Client: Which surface of the target does this antibody cover?

Consultant: A largely hydrophobic patch, formed by helices and the loop between them and edged with charged side chains. The target is an antitoxin Xre/MbcA/ParS-like toxin-binding domain-containing protein. Every structure and binding effect here is a computed prediction and may be mistaken.

Client: Numbering runs sequentially along each chain. The target is: MKPSPFSTVPEMDALEFGYGPSFNARKVAEWMELDKKEVSRISAVAPASVRYDDHIPRAVRDRLEEIGSIANLVAQVFNGDVGKTALWFRASNPMLGDVSPRDMVRLGRHEKLRKSIRSAMASKVQLQTAP

The starting antibody Fv is: VH: EVQLQQSGPELVKPGASVKVSCKASGYTFTGYVIYWVKQSHGKSLEWIGYINPDDGETSYNQKFKGKATLTVDKSSSTAFMHLNSLTSEDSAVYYCARGEIFGLPAAQYWGQGTSVTVSS VL: DIVLTQSPASLAVSLGQRATISCKASQSYNGDGARLLNWYQQKPGQPPKLLIYAASYRASAIPARFSGSGSGTDFTLNIHPVQEEDAATYYCQQTYNTVVTFGGGTKLEIK

The predicted pose of the binder on its target:
């Protein structure tokens, strides 16, 4: 995640997925409870190509990095509370049409989910900056 | 501070309609679901439905489909509940409530309630 | 349909003691979703106030003397130590398949 020079919220890896060379794609998939077929679908690779070792396809790595960053954004909103973040991803969400955020990820709708999260974060920051 | 200000008491005759308003302030209106809840005198709470103010999508308790219609006006940060074809069974206090951040399914902030009395 | 049964319907508890309120769901939550059992306090003439969400998380500004626990079909709200301002009616609430259900309420009096 690239920091904004104007962000008032520090970056965090509260879910301990790692950055760059230390990024743990398997941990993201396991944390989100994504099976191989689901990862295949959301990364647009053949199921046989799904792997998390040093031969991980770039499409798989990039997609899981995106998903991990979304999860860390939510953890940031919850002040690093890992349990509350996990609960939020698993619960049916009325703001998302009664689909859970995790199911949005499973359906390949992680960018719509990211936009919703960004909008909610902007609302929280706006309230905190009142004169 | 988060506030939900509801319209005042309604005294109406059977068969009439009523529109209860719920004006939100102190937060970004479109970022949180608005729930509507009925409480008949001396009884428990009943969920009516909710509305996502961002896109206007609604979900209703089956008991209230055809009875209640939920809408929002984004420009005034106001949610509305319309009740039609009123009977004495509709006499109750009605609440609007705001959900948690990111749509967690819990009603964090509540309006003061609107009393609706249906009498002939 | 999930029915939430609260017990007792009322109780009187001495100042400083423990109040225990039970909520039982008619069936377990199926699937891999999250537990969605909440607790509210309502004082006469006031709207409900969220105390606990998702069985055990305290809502903002709720004192630590309020705690929730439970799983499956059996859930409990504990208030310890009970204070004068805790006289109220307490409701459990569950969300299942987008349907929201409230318990019948438990009235707490301070004796």
């Amino acid at each position: 995640m690239k920091p904004s020079p104007f962000s008032t919220v520090p970056e965090m890896d509260a879910l301990e997925f790692g950055y760059g060379p230390s990024f743990n794609a398997r941990k993201v998939a396991e944390w989100m409870e994504l099976d191989k077929k689901e990862v295949s679908r959301i990364s647009a690779v053949a199921p046989a190509s799904v792997r998390y070792d040093d031969h991980i396809p770039r499409a798989v790595r990039d997609r899981l990095e995106e998903i991990g960053s979304i999860a860390n954004l939510v953890a940031q909103v919850f002040n690093g509370d890992v349990g509350k973040t996990a609960l939020w991803f698993r619960a049916s969400n009325p703001m998302l049409g009664d689909v859970s955020p995790r199911d949005m990820v499973r359906l390949g709708r992680h960018e719509k989910l990211r936009k919703s999260i960004r909008s909610a974060m902007a609302s929280k920051v706006q309230l905190q900056t009142a004169p | 501070e988060v506030q939900l200000q509801q319209s005042g008491p309604e005294l109406v005759k059977p068969g009439a309609s009523v529109k209860v308003s719920c004006k939100a302030s102190g937060y970004t209106f479109t970022g949180y679901v608005i729930y509507w809840v009925k409480q008949s005198h001396g009884k428990s709470l009943e969920w009516i439905g909710y509305i996502n103010p961002d896109d206007g999508e609604t979900s209703y308790n089956q008991k209230f489909k055809g009875k209640a219609t939920l809408t929002v006006d984004k420009s005034s940060s106001t949610a509305f509940m319309h009740l039609n074809s009123l009977t004495s069974e509709d006499s109750a206090v009605y609440y609007c409530a705001r959900g948690e951040i990111f749509g967690l399914p819990a009603a964090q902030y509540w309006g003061q309630g609107t009393s609706v009395t249906v009498s002939s | 349909d999930i029915v939430l049964t609260q017990s007792p319907a009322s109780l009187a508890v001495s100042l400083g003691q423990r109040a225990t309120i039970s909520c039982k769901a008619s069936q377990s939550y199926n699937g891999d979703g999250a537990r969605l059992l909440n607790w509210y306090q309502q004082k006469p003439g006031q709207p409900p106030k969220l105390l606990i969400y998702a069985a055990s998380y305290r809502a903002s500004a709720i004192p630590a003397r309020f705690s929730g626990s439970g799983s499956g079909t059996d859930f409990t709200l504990n208030i310890h130590p009970v204070q004068e301002e805790d006289a109220a009616t307490y409701y459990c609430q569950q969300t299942y398949n987008t349907v929201v259900t409230f318990g019948g309420g438990t009235k707490l009096e301070i004796k």

What does the replacement heavy G31S do?

Consultant: Predicted binding is essentially unchanged. In CDR-H1, glycine grazes target M95; serine also brushes target S123, apparently too lightly to matter.

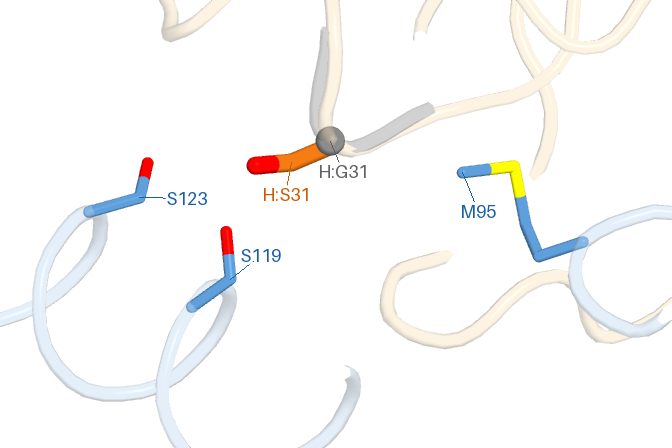
Heavy G31S near target M95, S119 and S123, with old side chains gray, new ones orange and target residues blue. These views use one predicted model apiece and draw its polar contacts as dashes; the description keeps to bonds found in a majority of the models.

Client: What about heavy G103A with light D32N and T98Y?

Consultant: Predicted affinity falls sharply, and the antibody cannot be placed reliably. Originally, heavy G103 skims target N93 to M95, light T98 rests against target D98, and light D32 forms salt bridges with target R102 and R106. Losing that charge or crowding the glycine's position could be costly, but the causes cannot be separated.

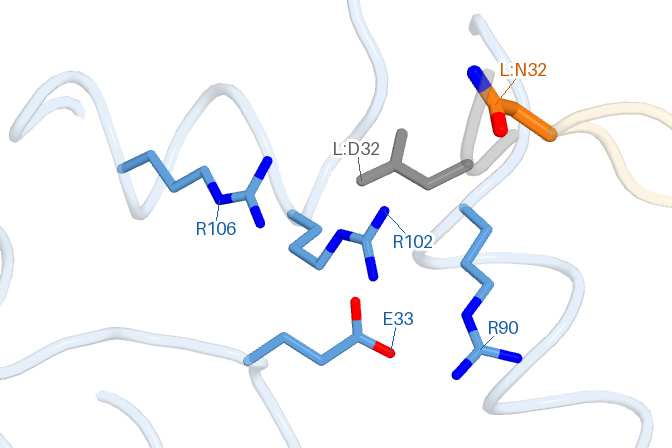
Light D32N with target E33, R90, R102 and R106.

Client: And heavy G31W and S59Y with light D32G?

Consultant: Computed binding goes far down, with no trustworthy model of the complex. Light D32 again loses its charge, while bulky rings replace small heavy-chain residues bordering target M95 and D98. Either could be responsible.

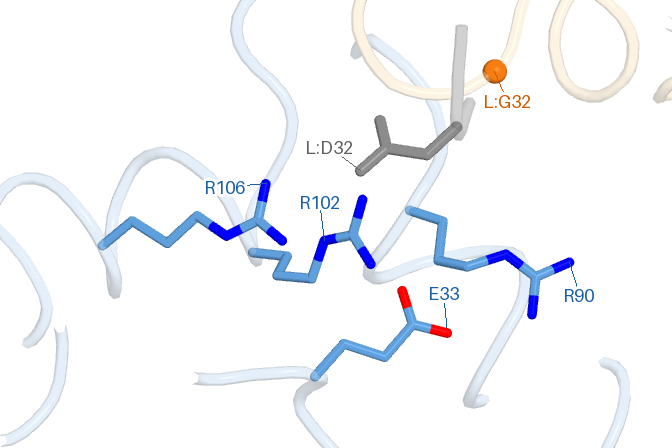
Light D32G with target E33, R90, R102 and R106.

Client: How does the mutant with heavy G26P, Y32F and L104D fare?

Consultant: It is far inferior by the score, and its placement is uncertain. Heavy G26 and Y32 only graze the target, whereas L104 in CDR-H3 lies against target W88. A charge on that hydrophobic surface is a plausible culprit, though proline could also distort CDR-H1.

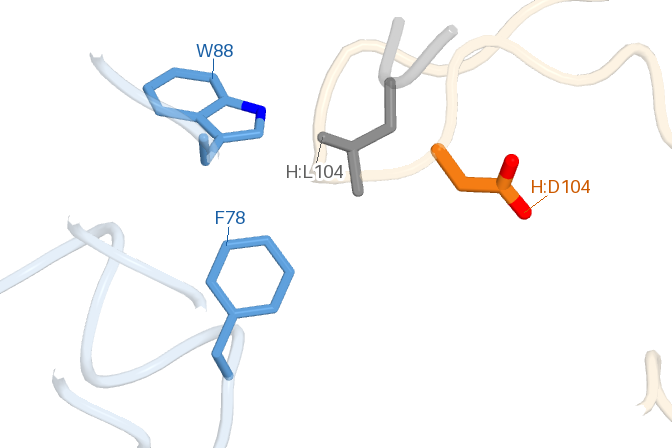
Heavy L104D with target F78 and W88.

Client: What about heavy G26Q alone?

Consultant: Predicted affinity holds about level. Both residues just brush target L127, suggesting a peripheral position. Light A34 loses its backbone hydrogen bond to target R90 without evident cost.

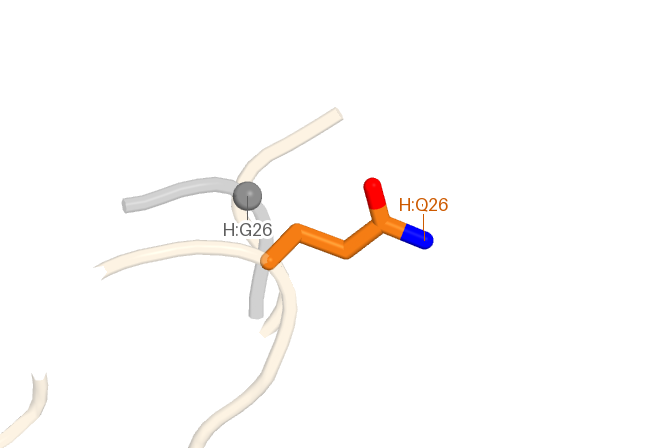
Heavy G26Q, with no target residue close enough to draw.

Client: And heavy Y27R?

Consultant: It is expected neither to help nor to hurt. Tyrosine leans on target L127, while arginine finds no lasting partner. Heavy F102 also loses its backbone hydrogen bonds to target W88 and N93; the contacts don't explain why these losses cost so little.

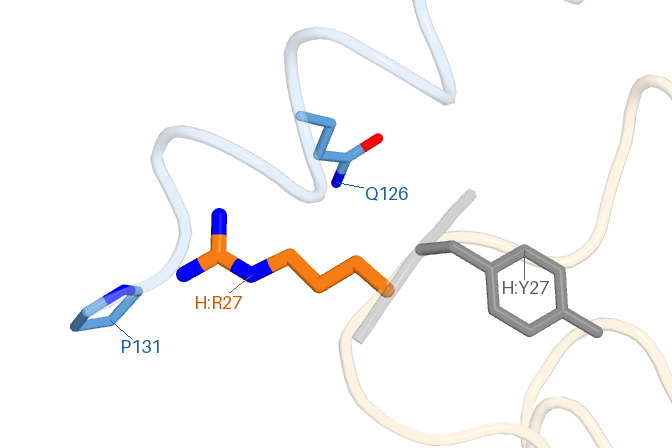
Heavy Y27R with target Q126 and P131, the old binder overlaid on the new pose.

Client: What happens with heavy Y32F, E57R and L104F?

Consultant: Predicted affinity rises greatly, making this the running best. Heavy F104 keeps leucine's contact with target W88 and extends to F78 and K84, as suits a larger ring on a hydrophobic surface. In CDR-H2, heavy E57 has no steady partner, but arginine forms a salt bridge with target D98 and a hydrogen bond to the G97 backbone. Heavy F32 grazes target M95 much as tyrosine does. Elsewhere, light Y57 gains a hydrogen bond to target D81. The new ring and charge are the likeliest contributors, though neither is isolated.

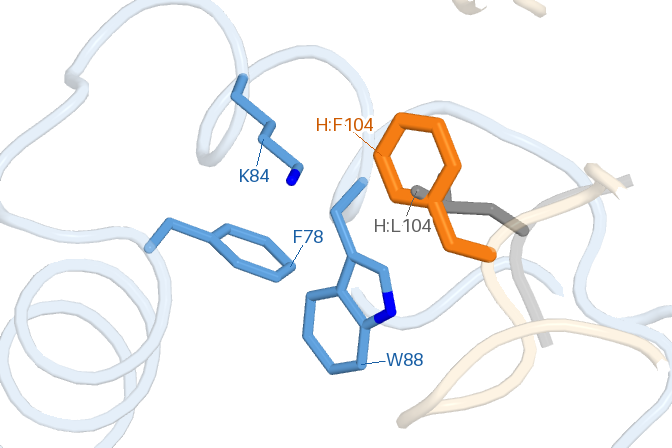
Heavy L104F with target F78, K84 and W88.

Client: On that background, what about heavy G31S and I101F with light T98Y?

Consultant: Predicted binding is improved, so these carry forward too. The antibody shifts on the target. Heavy I101 touches target A120 and K124, whereas phenylalanine nestles among W88, N93, M95, L96, S116, I117 and A120. Its backbone takes over the hydrogen bonds to W88 and N93 from heavy F102. Heavy S31 now hydrogen-bonds to target S119, and light Y98, like threonine, rests against target D98. Filling that hydrophobic hollow may drive the gain, but the replacements share the credit.

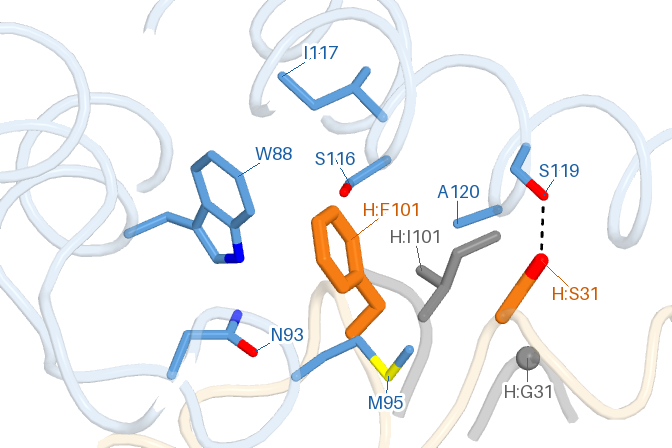
Heavy I101F and G31S with target W88, N93, M95, S116, I117, S119 and A120.

Client: And heavy P105G?

Consultant: Computed binding goes up, and this becomes the running best. Proline presses against target P94. Glycine gives up that contact, yet heavy N52 gains a hydrogen bond to the target M95 backbone. Perhaps the extra room or flexibility lets CDR-H3 and its neighbors settle better.

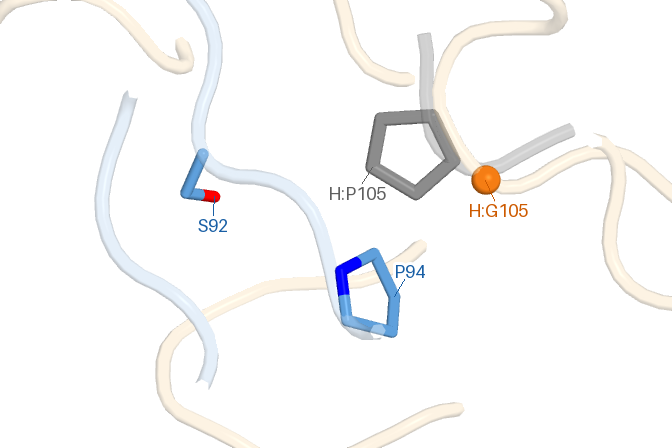
Heavy P105G with target S92 and P94.

Client: What about heavy T30P and F102W with light A59L?

Consultant: The combination is expected to hurt, so it is dropped. Heavy W102 keeps phenylalanine's hydrophobic partners, adds target V74 and hydrogen-bonds to Q126. Light L59 reaches target L127, where alanine only skims Q128, and heavy P30 grazes target M95 as threonine does. However, heavy T28 loses its hydrogen bonds to target S123, and heavy F101 its packing against N93. The proline or the larger ring may disturb the fit despite the added contacts.

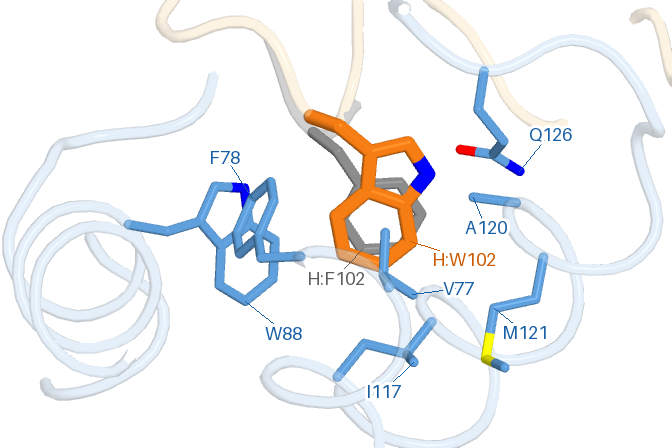
Heavy F102W with target V77, F78, W88, I117, A120, M121 and Q126.

Client: And heavy S31A with light G31Y and N97S?

Consultant: Predicted binding is about unchanged, and the running best stays. Heavy A31 still touches target S119 but loses serine's hydrogen bond, and heavy N52 loses its bond to target M95. Light Y31 reaches target R90, which glycine does not, while light position 97 trades a faint contact with target D98 for one with S92. Gains and losses may cancel.

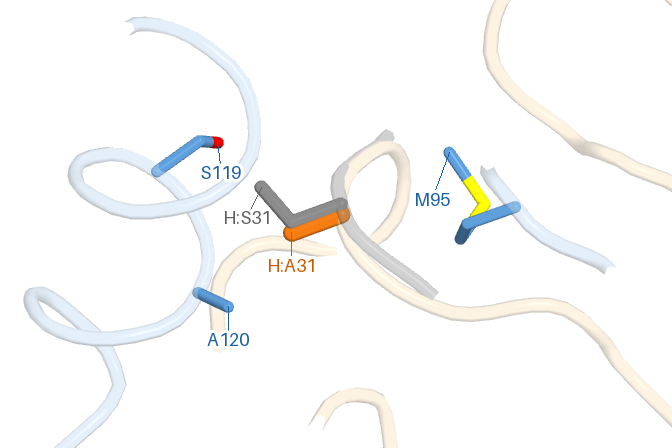
Heavy S31A with target M95, S119 and A120.

Client: How about heavy G26N and Q108R with light S60L?

Consultant: Computed binding hardly moves. Heavy position 26 stays clear of the target, heavy R108 loses glutamine's contact with target L127, and light L60 loses serine's glancing contacts with Q126 and Q128. These contacts with the target's tail seem dispensable.

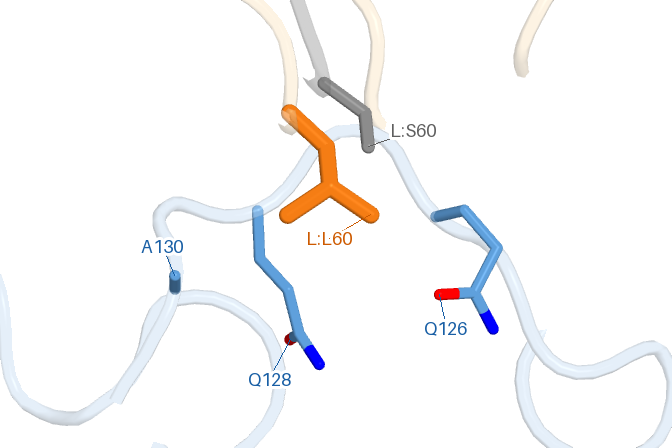
Light S60L with target Q126, Q128 and A130.

Client: What do heavy V33T and F104L with light Y96L do?

Consultant: Predicted affinity falls. Heavy L104 retains target L87 and W88 but loses the ring's contacts with F78 and K84. Heavy T33 keeps valine's partners, target P94 and M95, while adding a polar group there, and heavy N52 loses its bond to M95. Light position 96 has no lasting contact either way. The result fits a preference for phenylalanine at heavy 104, without proving it.

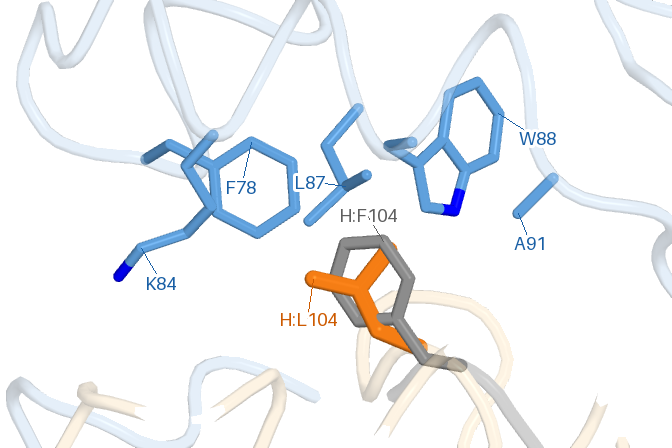
Heavy F104L with target F78, K84, L87, W88 and A91.

Client: And restoring tyrosine with heavy F32Y?

Consultant: By the score it is neither superior nor inferior. Phenylalanine lies against target A120, S123 and V125. Tyrosine keeps only A120 but hydrogen-bonds to its backbone, apparently an even trade.

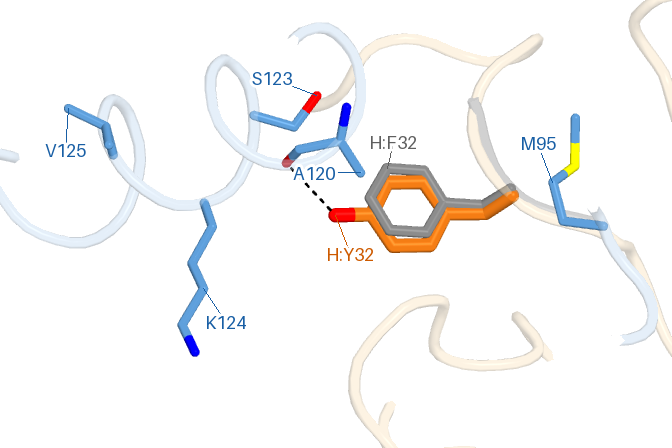
Heavy F32Y with target M95, A120, S123, K124 and V125.

Client: What about light S60Y?

Consultant: Predicted affinity stays much the same. Serine in CDR-L2 skims target Q126 and Q128, and tyrosine makes no lasting contact, so the ring seems to add nothing.

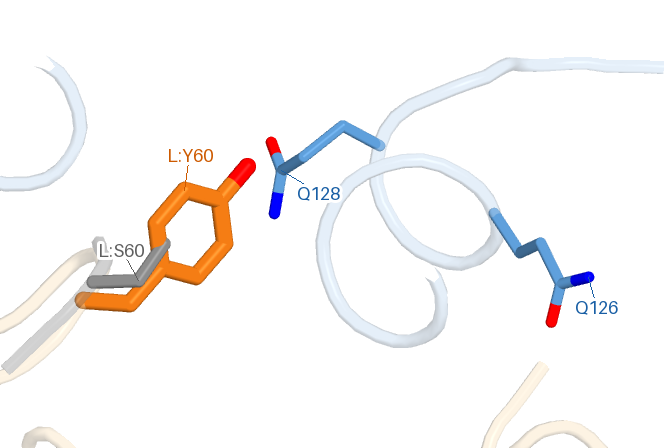
Light S60Y with target Q126 and Q128.

Client: Which design is best overall?

Consultant: The one carrying heavy G31S, Y32F, E57R, I101F, L104F and P105G with light T98Y. Its predicted binding is greatly improved over the start, and its interface is modelled with confidence.

Its sequence is: VH: EVQLQQSGPELVKPGASVKVSCKASGYTFTSFVIYWVKQSHGKSLEWIGYINPDDGRTSYNQKFKGKATLTVDKSSSTAFMHLNSLTSEDSAVYYCARGEFFGFGAAQYWGQGTSVTVSS VL: DIVLTQSPASLAVSLGQRATISCKASQSYNGDGARLLNWYQQKPGQPPKLLIYAASYRASAIPARFSGSGSGTDFTLNIHPVQEEDAATYYCQQTYNYVVTFGGGTKLEIK

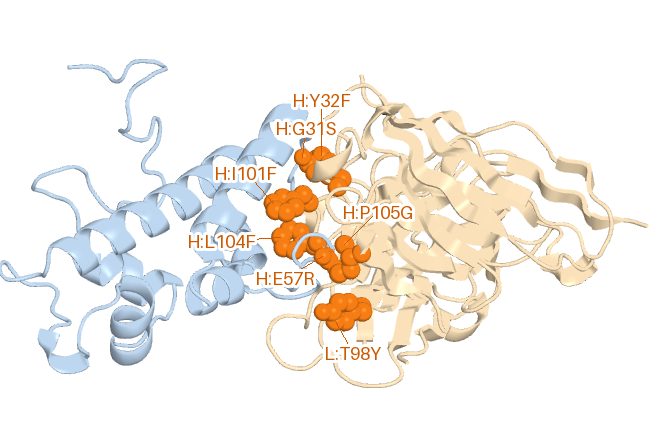
The whole final complex, with the target pale blue, the binder pale orange and side chains differing from the start as orange spheres.

Client: So what does this target want from a binder?

Consultant: The predictions favor phenylalanines at heavy 101, 102 and 104, covering the hydrophobic surface around target F78, W88, I117 and A120, followed by glycine at heavy 105. Around that core, they favor heavy V33 against target P94 and M95, either phenylalanine or tyrosine at heavy 32, and hydrogen bonds from heavy T28 and N52 and light Y53 to target S123, M95 and K84, respectively. Heavy R57 suits the charge of target D98, although that salt bridge does not persist in the final model. Heavy 26 and light 60 appear to offer little.

The predictions argue for avoiding aspartate or leucine at heavy 104, tryptophan at heavy 102 and removal of the charge at light D32. Each of those warnings is tentative, because it comes from mutants with several replacements.